How can a small protein cover a surface where bulky, oily side chains lie right beside charged ones? Nonpolar groups gain from being buried, while charges pay for losing water unless they find a partner. This is the problem posed by a largely helical site on the reverse transcriptase zinc-binding domain-containing protein from Brachypodium distachyon.

Target sequence: MEVTTHERQAPRPNCGLCSLCEREPESATHMLFRCRFSTRIWNMIKDWMELTEIEPTTWVHIRSVEQWWTSIILAHGHRKMAIASLAMLVAWELWKKRNARVFRNVATMPTIIMNKIKIETTN

Starting minibinder, 68 residues long: DLLSIMGKDLEMFLSLFGKFGHDNVKKIEKKAKKIIKKYKKKDKKASSDKEKDKIIAEFEEAMDKIFQ

The predicted pose of the binder on its target:
Amino acid sequence: MEVTTHERQAPRPNCGLCSLCEREPESATHMLFRCRFSTRIWNMIKDWMELTEIEPTTWVHIRSVEQWWTSIILAHGHRKMAIASLAMLVAWELWKKRNARVFRNVATMPTIIMNKIKIETTN
Amino acid sequence: DLLSIMGKDLEMFLSLFGKFGHDNVKKIEKKAKKIIKKYKKKDKKASSDKEKDKIIAEFEEAMDKIFQ
Repeated sequence: MEVTTHERQAPRPNCGLCSLCEREPESATHMLFRCRFSTRIWNMIKDWMELTEIEPTTWVHIRSVEQWWTSIILAHGHRKMAIASLAMLVAWELWKKRNARVFRNVATMPTIIMNKIKIETTN
Repeated sequence: DLLSIMGKDLEMFLSLFGKFGHDNVKKIEKKAKKIIKKYKKKDKKASSDKEKDKIIAEFEEAMDKIFQ
């Protein structure tokens, strides 16, 4: 039986491609709100919490994280603190899964990430 | 190096939360920034891949706790 060791693989030579979708250049704007992996999660959040102002199809022209963040917070008015906490959690979970893919070669389905977000939000 | 680059984007995102000024969001932002600073410092001192893997795992565990 092999003793479990962390196998550290060299980062994949993907020429800057996003490790979550492998189709677009990696960037904070891509990972957070443009990547199809991330927008699947945002759509599940939208449906789960009935947040109709979260609509990824409206984000295609947004050029920065600051602009994106401002637009979703202003759209939600009195719920803005809950949305801020949720966005922090989503960003953190995406960053963890990107690292798991890059450094440990572990891929995770968006539905598994969504379930973890639900648990952390209701706890 | 990669941790440093992606950590910068995460710190920028967290800083936007602080602009909205509510106490519970500010507490989460402050905790996250302290954890990020602590583990960036540890990552700079690490000399092996095994140490860096341990640092990443500890960082992830510490961050998970601030969302509980």

All structures and binding effects described here come from computation, and none is a laboratory measurement. Each round makes one or more replacements in the template, meaning the best binder so far, and is judged against it.

What does F17Y+D53L do to the starting design? It gives a better predicted binder, which becomes the template. In binder helix 1, Y17 keeps the old contacts with target W69 and M88 and trades A87 for A84 and S85. In helix 3, position 53 gives up a salt bridge to target R8 and lays a leucine against target F103. The binder also shifts, and neither replacement can be credited alone.

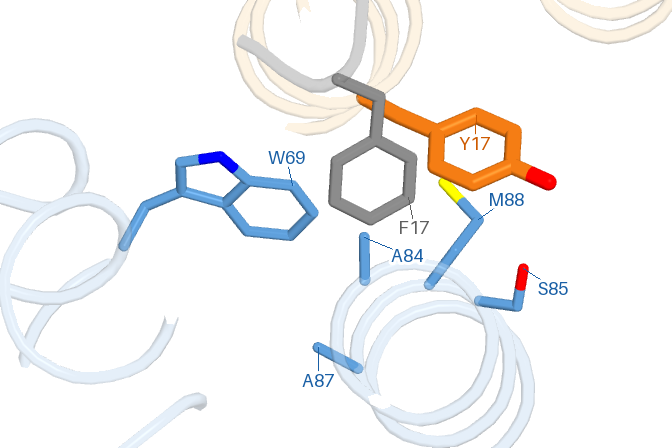
F17Y near target W69, A84, S85, A87 and M88, with the old side chain gray, the new one orange and target residues blue. Only one of the repeated predictions is pictured each time, with dashes for its possible hydrogen bonds; the text goes by what most predictions agree on, which may be fewer bonds.

How does G7L, in helix 1, fare? It is expected to enhance affinity greatly and is carried forward. Glycine hardly reaches target W95, whereas leucine rests against it, and binder M6 gains a backbone hydrogen bond to the same tryptophan. Covering the ring may help, as may exchanging flexible glycine for a good helix former.

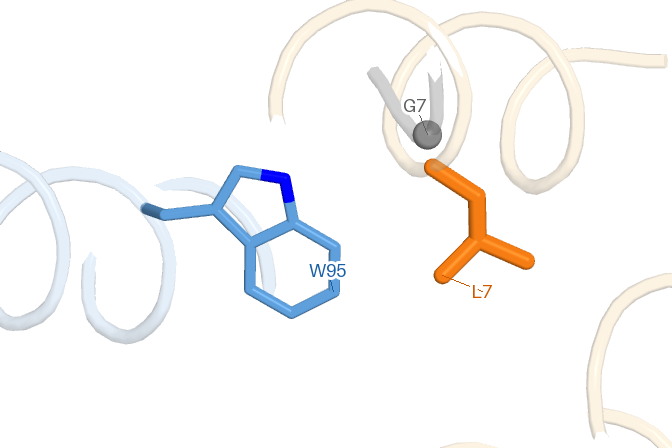
G7L beside target W95.

What happens with Y17D? The result is a far poorer predicted binder, so the template stands. Aspartate retains target W69 but loses A84 and M88, and the binder shifts, parting its L7 from target W95. A short, charged side chain probably suits this nonpolar patch badly.

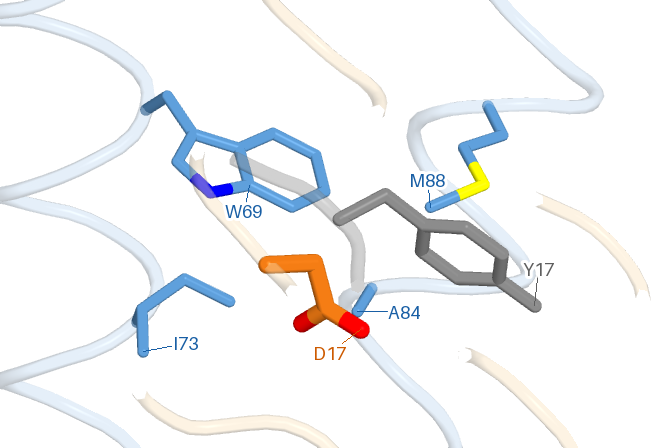
Y17D with target W69, I73, A84 and M88, the old binder overlaid on the new pose.

What comes of F20V+E60Y? The pair is expected to reduce affinity sharply and is dropped. In the loop after helix 1, position 20 moves from target W69 to K80 and A84. In helix 3, tyrosine preserves glutamate's contacts with target W92 and K96 and its hydrogen bond to N99, but forfeits the salt bridge to R104. This round cannot divide the blame.

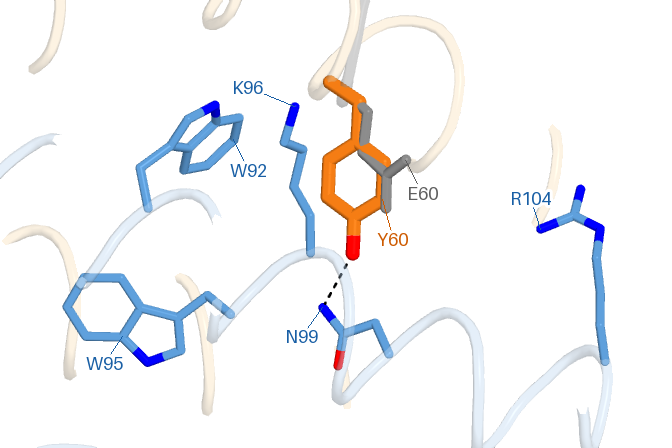
E60Y among target W92, W95, K96, N99 and R104.

Does L3S, early in helix 1, make a difference? Yes, it makes a poorer predicted binder and is not kept. Leucine only grazes target W95 and F103, and serine has no lasting contact at all. Binder L2 also loses target F103, suggesting that nonpolar bulk at position 3 helps seat this end of the helix.

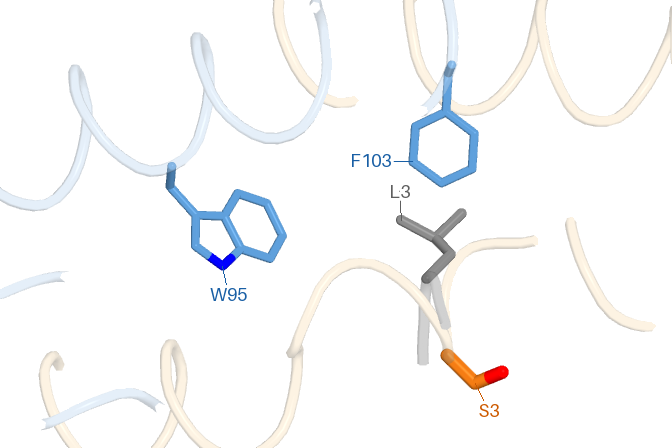
L3S near target W95 and F103.

And L16N, farther along that helix? A large reduction in affinity is expected, and L16 stays. Leucine spans target V65, E66 and W69, while asparagine holds only E66. Since the side chains are similar in size, the likely cost is putting a polar amide where hydrocarbon covered valine and tryptophan.

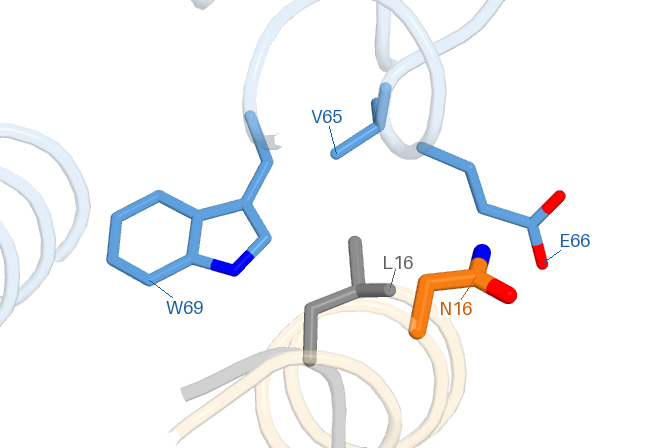
L16N facing target V65, E66 and W69.

What is the effect of Y17F? This is a much poorer predicted binder, so tyrosine remains. Phenylalanine still meets target W69 and M88 but touches A91 in place of A84, and binder F13 loses target M88. The hydroxyl thus matters in this template, perhaps by positioning the ring, though it shows no hydrogen bond to the target there.

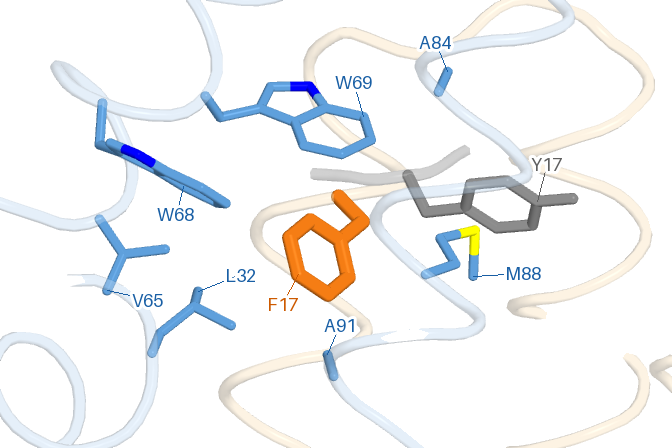
Y17F amid target residues including W69, A84, M88 and A91.

How does the binder respond to K19N, in helix 1? Predicted affinity is about the same, and the template is unchanged. The salt bridge to target E66 disappears, and asparagine finds no regular partner. The bridge may be worth little in water, or new contacts from binder F20 to target M81 and A84 may compensate.

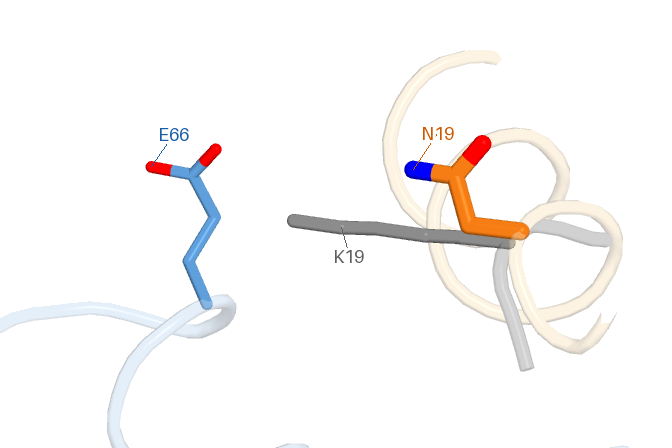
K19N beside target E66.

Where does D9H, also in helix 1, lead? It leads to a far poorer predicted binder and is set aside. Aspartate just brushes target A28 and R98. Histidine settles against A28, but binder L2, K19 and F20 lose target F103, E66 and W69, respectively. Removing a negative charge near the target's arginine may contribute to the loss.

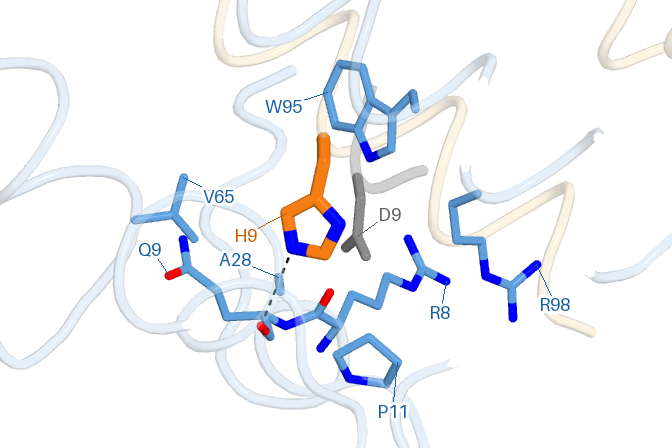
D9H with surrounding target residues, including A28, W95 and R98.

What about K19N+V25I? Expected affinity hardly moves, and neither replacement is adopted. In helix 2, isoleucine leans on target M81, which valine scarcely reaches, and binder Y17 gains a hydrogen bond to target S85. The salt bridges from binder positions 19 and 60 to target E66 and R104 are lost, so gains and losses may cancel.

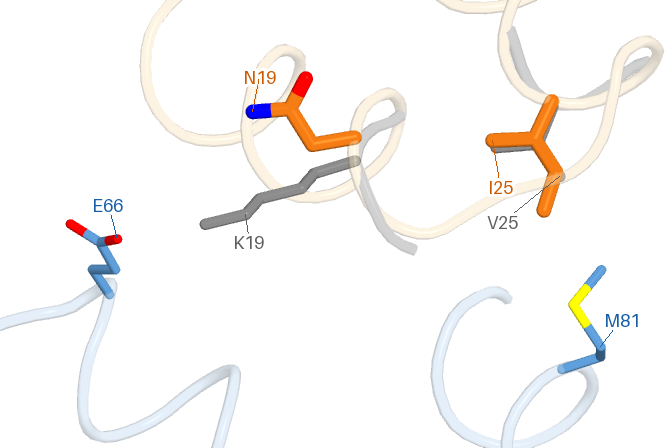
K19N+V25I with target E66 and M81.

Does F20M alter the prediction? It yields a comparable predicted binder, and the template keeps F20. Phenylalanine lies against target W69, while flexible methionine also reaches I73, K80, M81 and A84. Binder K19 loses its bridge to target E66. Touching more of the target from this loop brings no evident benefit.

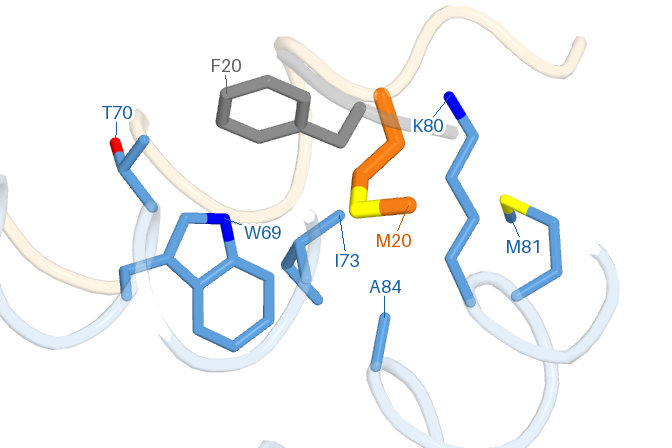
F20M among target W69, T70, I73, K80, M81 and A84.

What follows from L2W, at the start of helix 1? No clear change in affinity is expected, so L2 stays. Tryptophan adds target E26 and R98 to leucine's contact with F103. However, binder M6 loses target R98 and its backbone hydrogen bond to W95, and binder L7 leaves that tryptophan too. The larger ring seems to gain at its neighbors' expense.

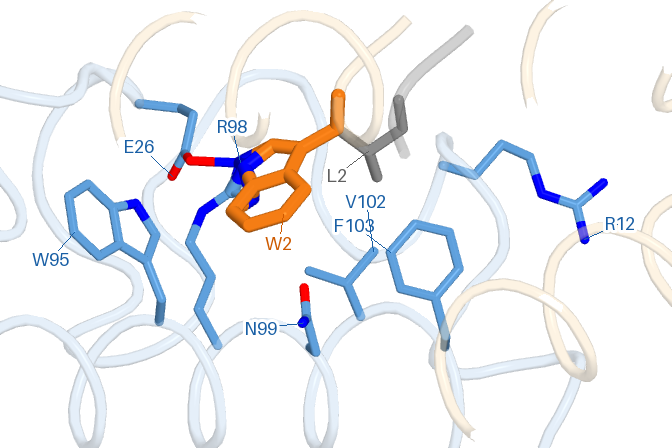
L2W near target residues including E26, W95, R98 and F103.

How does F20H compare with the template? The two are about level as predicted binders, and histidine is not adopted. It makes only glancing contact with target W69 and M81, where phenylalanine sits against W69. Together with the methionine result, this suggests a tolerant loop position.

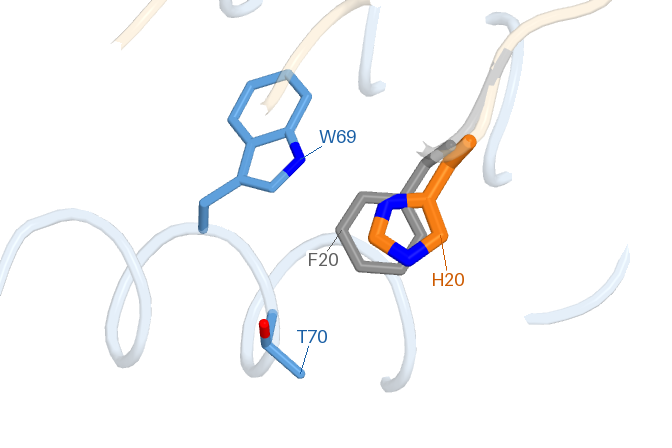
F20H beside target W69 and T70.

What does L16F bring? It is expected to reduce affinity and is discarded. Phenylalanine touches target V65, E66 and W69 just as leucine does, so the contacts do not explain the result. A flat, larger ring may fit less comfortably, although it costs less than polar asparagine.

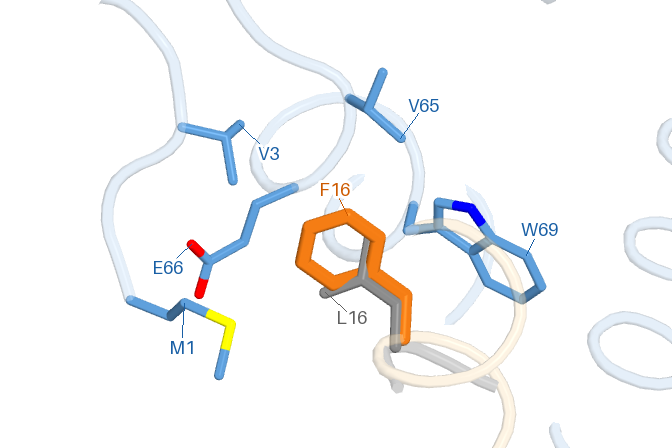
L16F with target residues including V65, E66 and W69.

What does E60Y do by itself? It produces a far poorer predicted binder, and E60 is retained. The variant cannot be placed reliably on the target, so its contacts are unknown. Glutamate touches target W92 and K96, hydrogen bonds to N99 and pairs with R104, and its charge probably suits these basic surroundings. This replacement could account for the earlier F20V+E60Y result without any harm from valine.

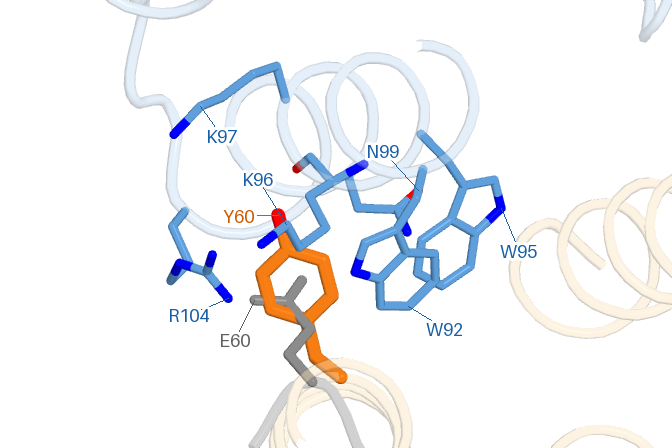
E60Y with target W92, W95, K96, K97, N99 and R104.

How does L3F turn out? It is expected to enhance affinity and joins the template. Phenylalanine rests on target F103, which leucine only skims. Binder L2 gains a backbone hydrogen bond to target R98, and binder F13 reaches target W95, although that tryptophan loses binder L7 and the hydrogen bond from binder M6. The order of serine, leucine and phenylalanine suggests that more nonpolar surface helps here.

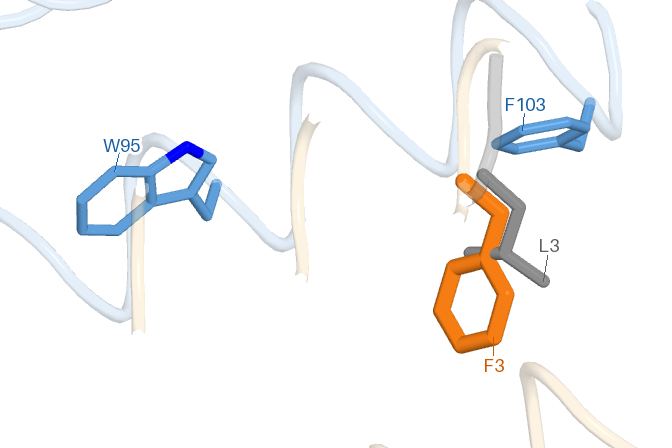
L3F near target W95 and F103.

What changes with M6Q, a turn along the helix? Predicted affinity stays much the same, and methionine is kept. Both side chains lie against target W95, but Q6 adds a backbone hydrogen bond to it, a contact with target R98 and a hydrogen bond to target N99. The cost of stripping water from the amide may offset these gains.

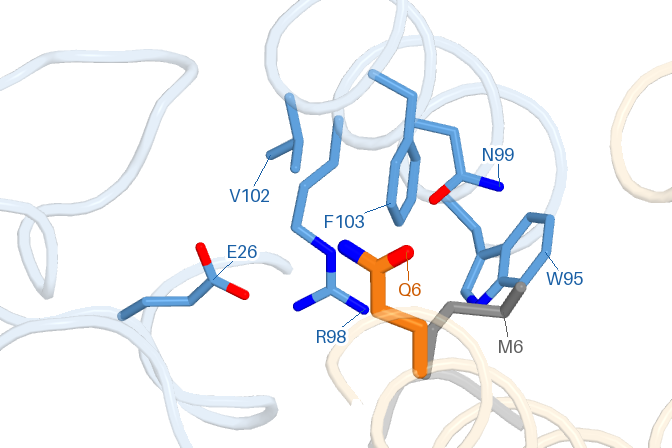
M6Q among target residues including W95, R98 and N99.

And what of L53Q, in helix 3? It is neither a better nor a poorer predicted binder, so the template holds. Leucine's nonpolar contact with target F103 gives way to a hydrogen bond with that residue's backbone. Either way of engaging it appears acceptable.

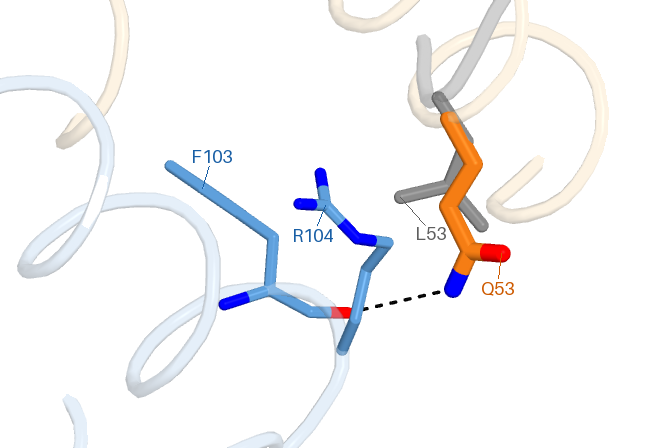
L53Q beside target F103 and R104.

The best design overall carries L3F+G7L+F17Y+D53L. It is a far better predicted binder than the starting design, and its interface is modelled with confidence.

Final sequence: DLFSIMLKDLEMFLSLYGKFGHDNVKKIEKKAKKIIKKYKKKDKKASSDKEKLKIIAEFEEAMDKIFQ

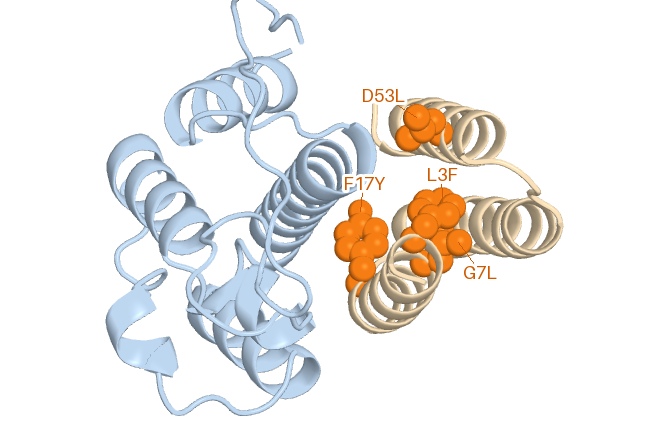
The whole final complex, with the target pale blue, the binder pale orange and side chains that differ from the start as orange spheres.

For this target, the predictions favor a broad nonpolar face on binder helix 1: phenylalanine at 3 against target F103, leucine at 16 across target V65, E66 and W69, and tyrosine at 17 over target W69, A84 and M88. They strongly prefer leucine to glycine at 7, although its contact with target W95 comes and goes. Binder L10, F13, F59, M63 and F67 cover the region around target M88, W92 and W95, but no round tests them.

Among the binder's charges, the predictions favor keeping E60 near target K96 and R104, and D9 near target R98. Binder positions 2, 6, 19, 20 and 53 each accept an alternative with little predicted change. The choices to avoid are serine at 3, histidine at 9, asparagine or phenylalanine at 16, aspartate or phenylalanine at 17, and tyrosine at 60. Matching shape and polarity to each patch appears to matter more than simply adding contacts.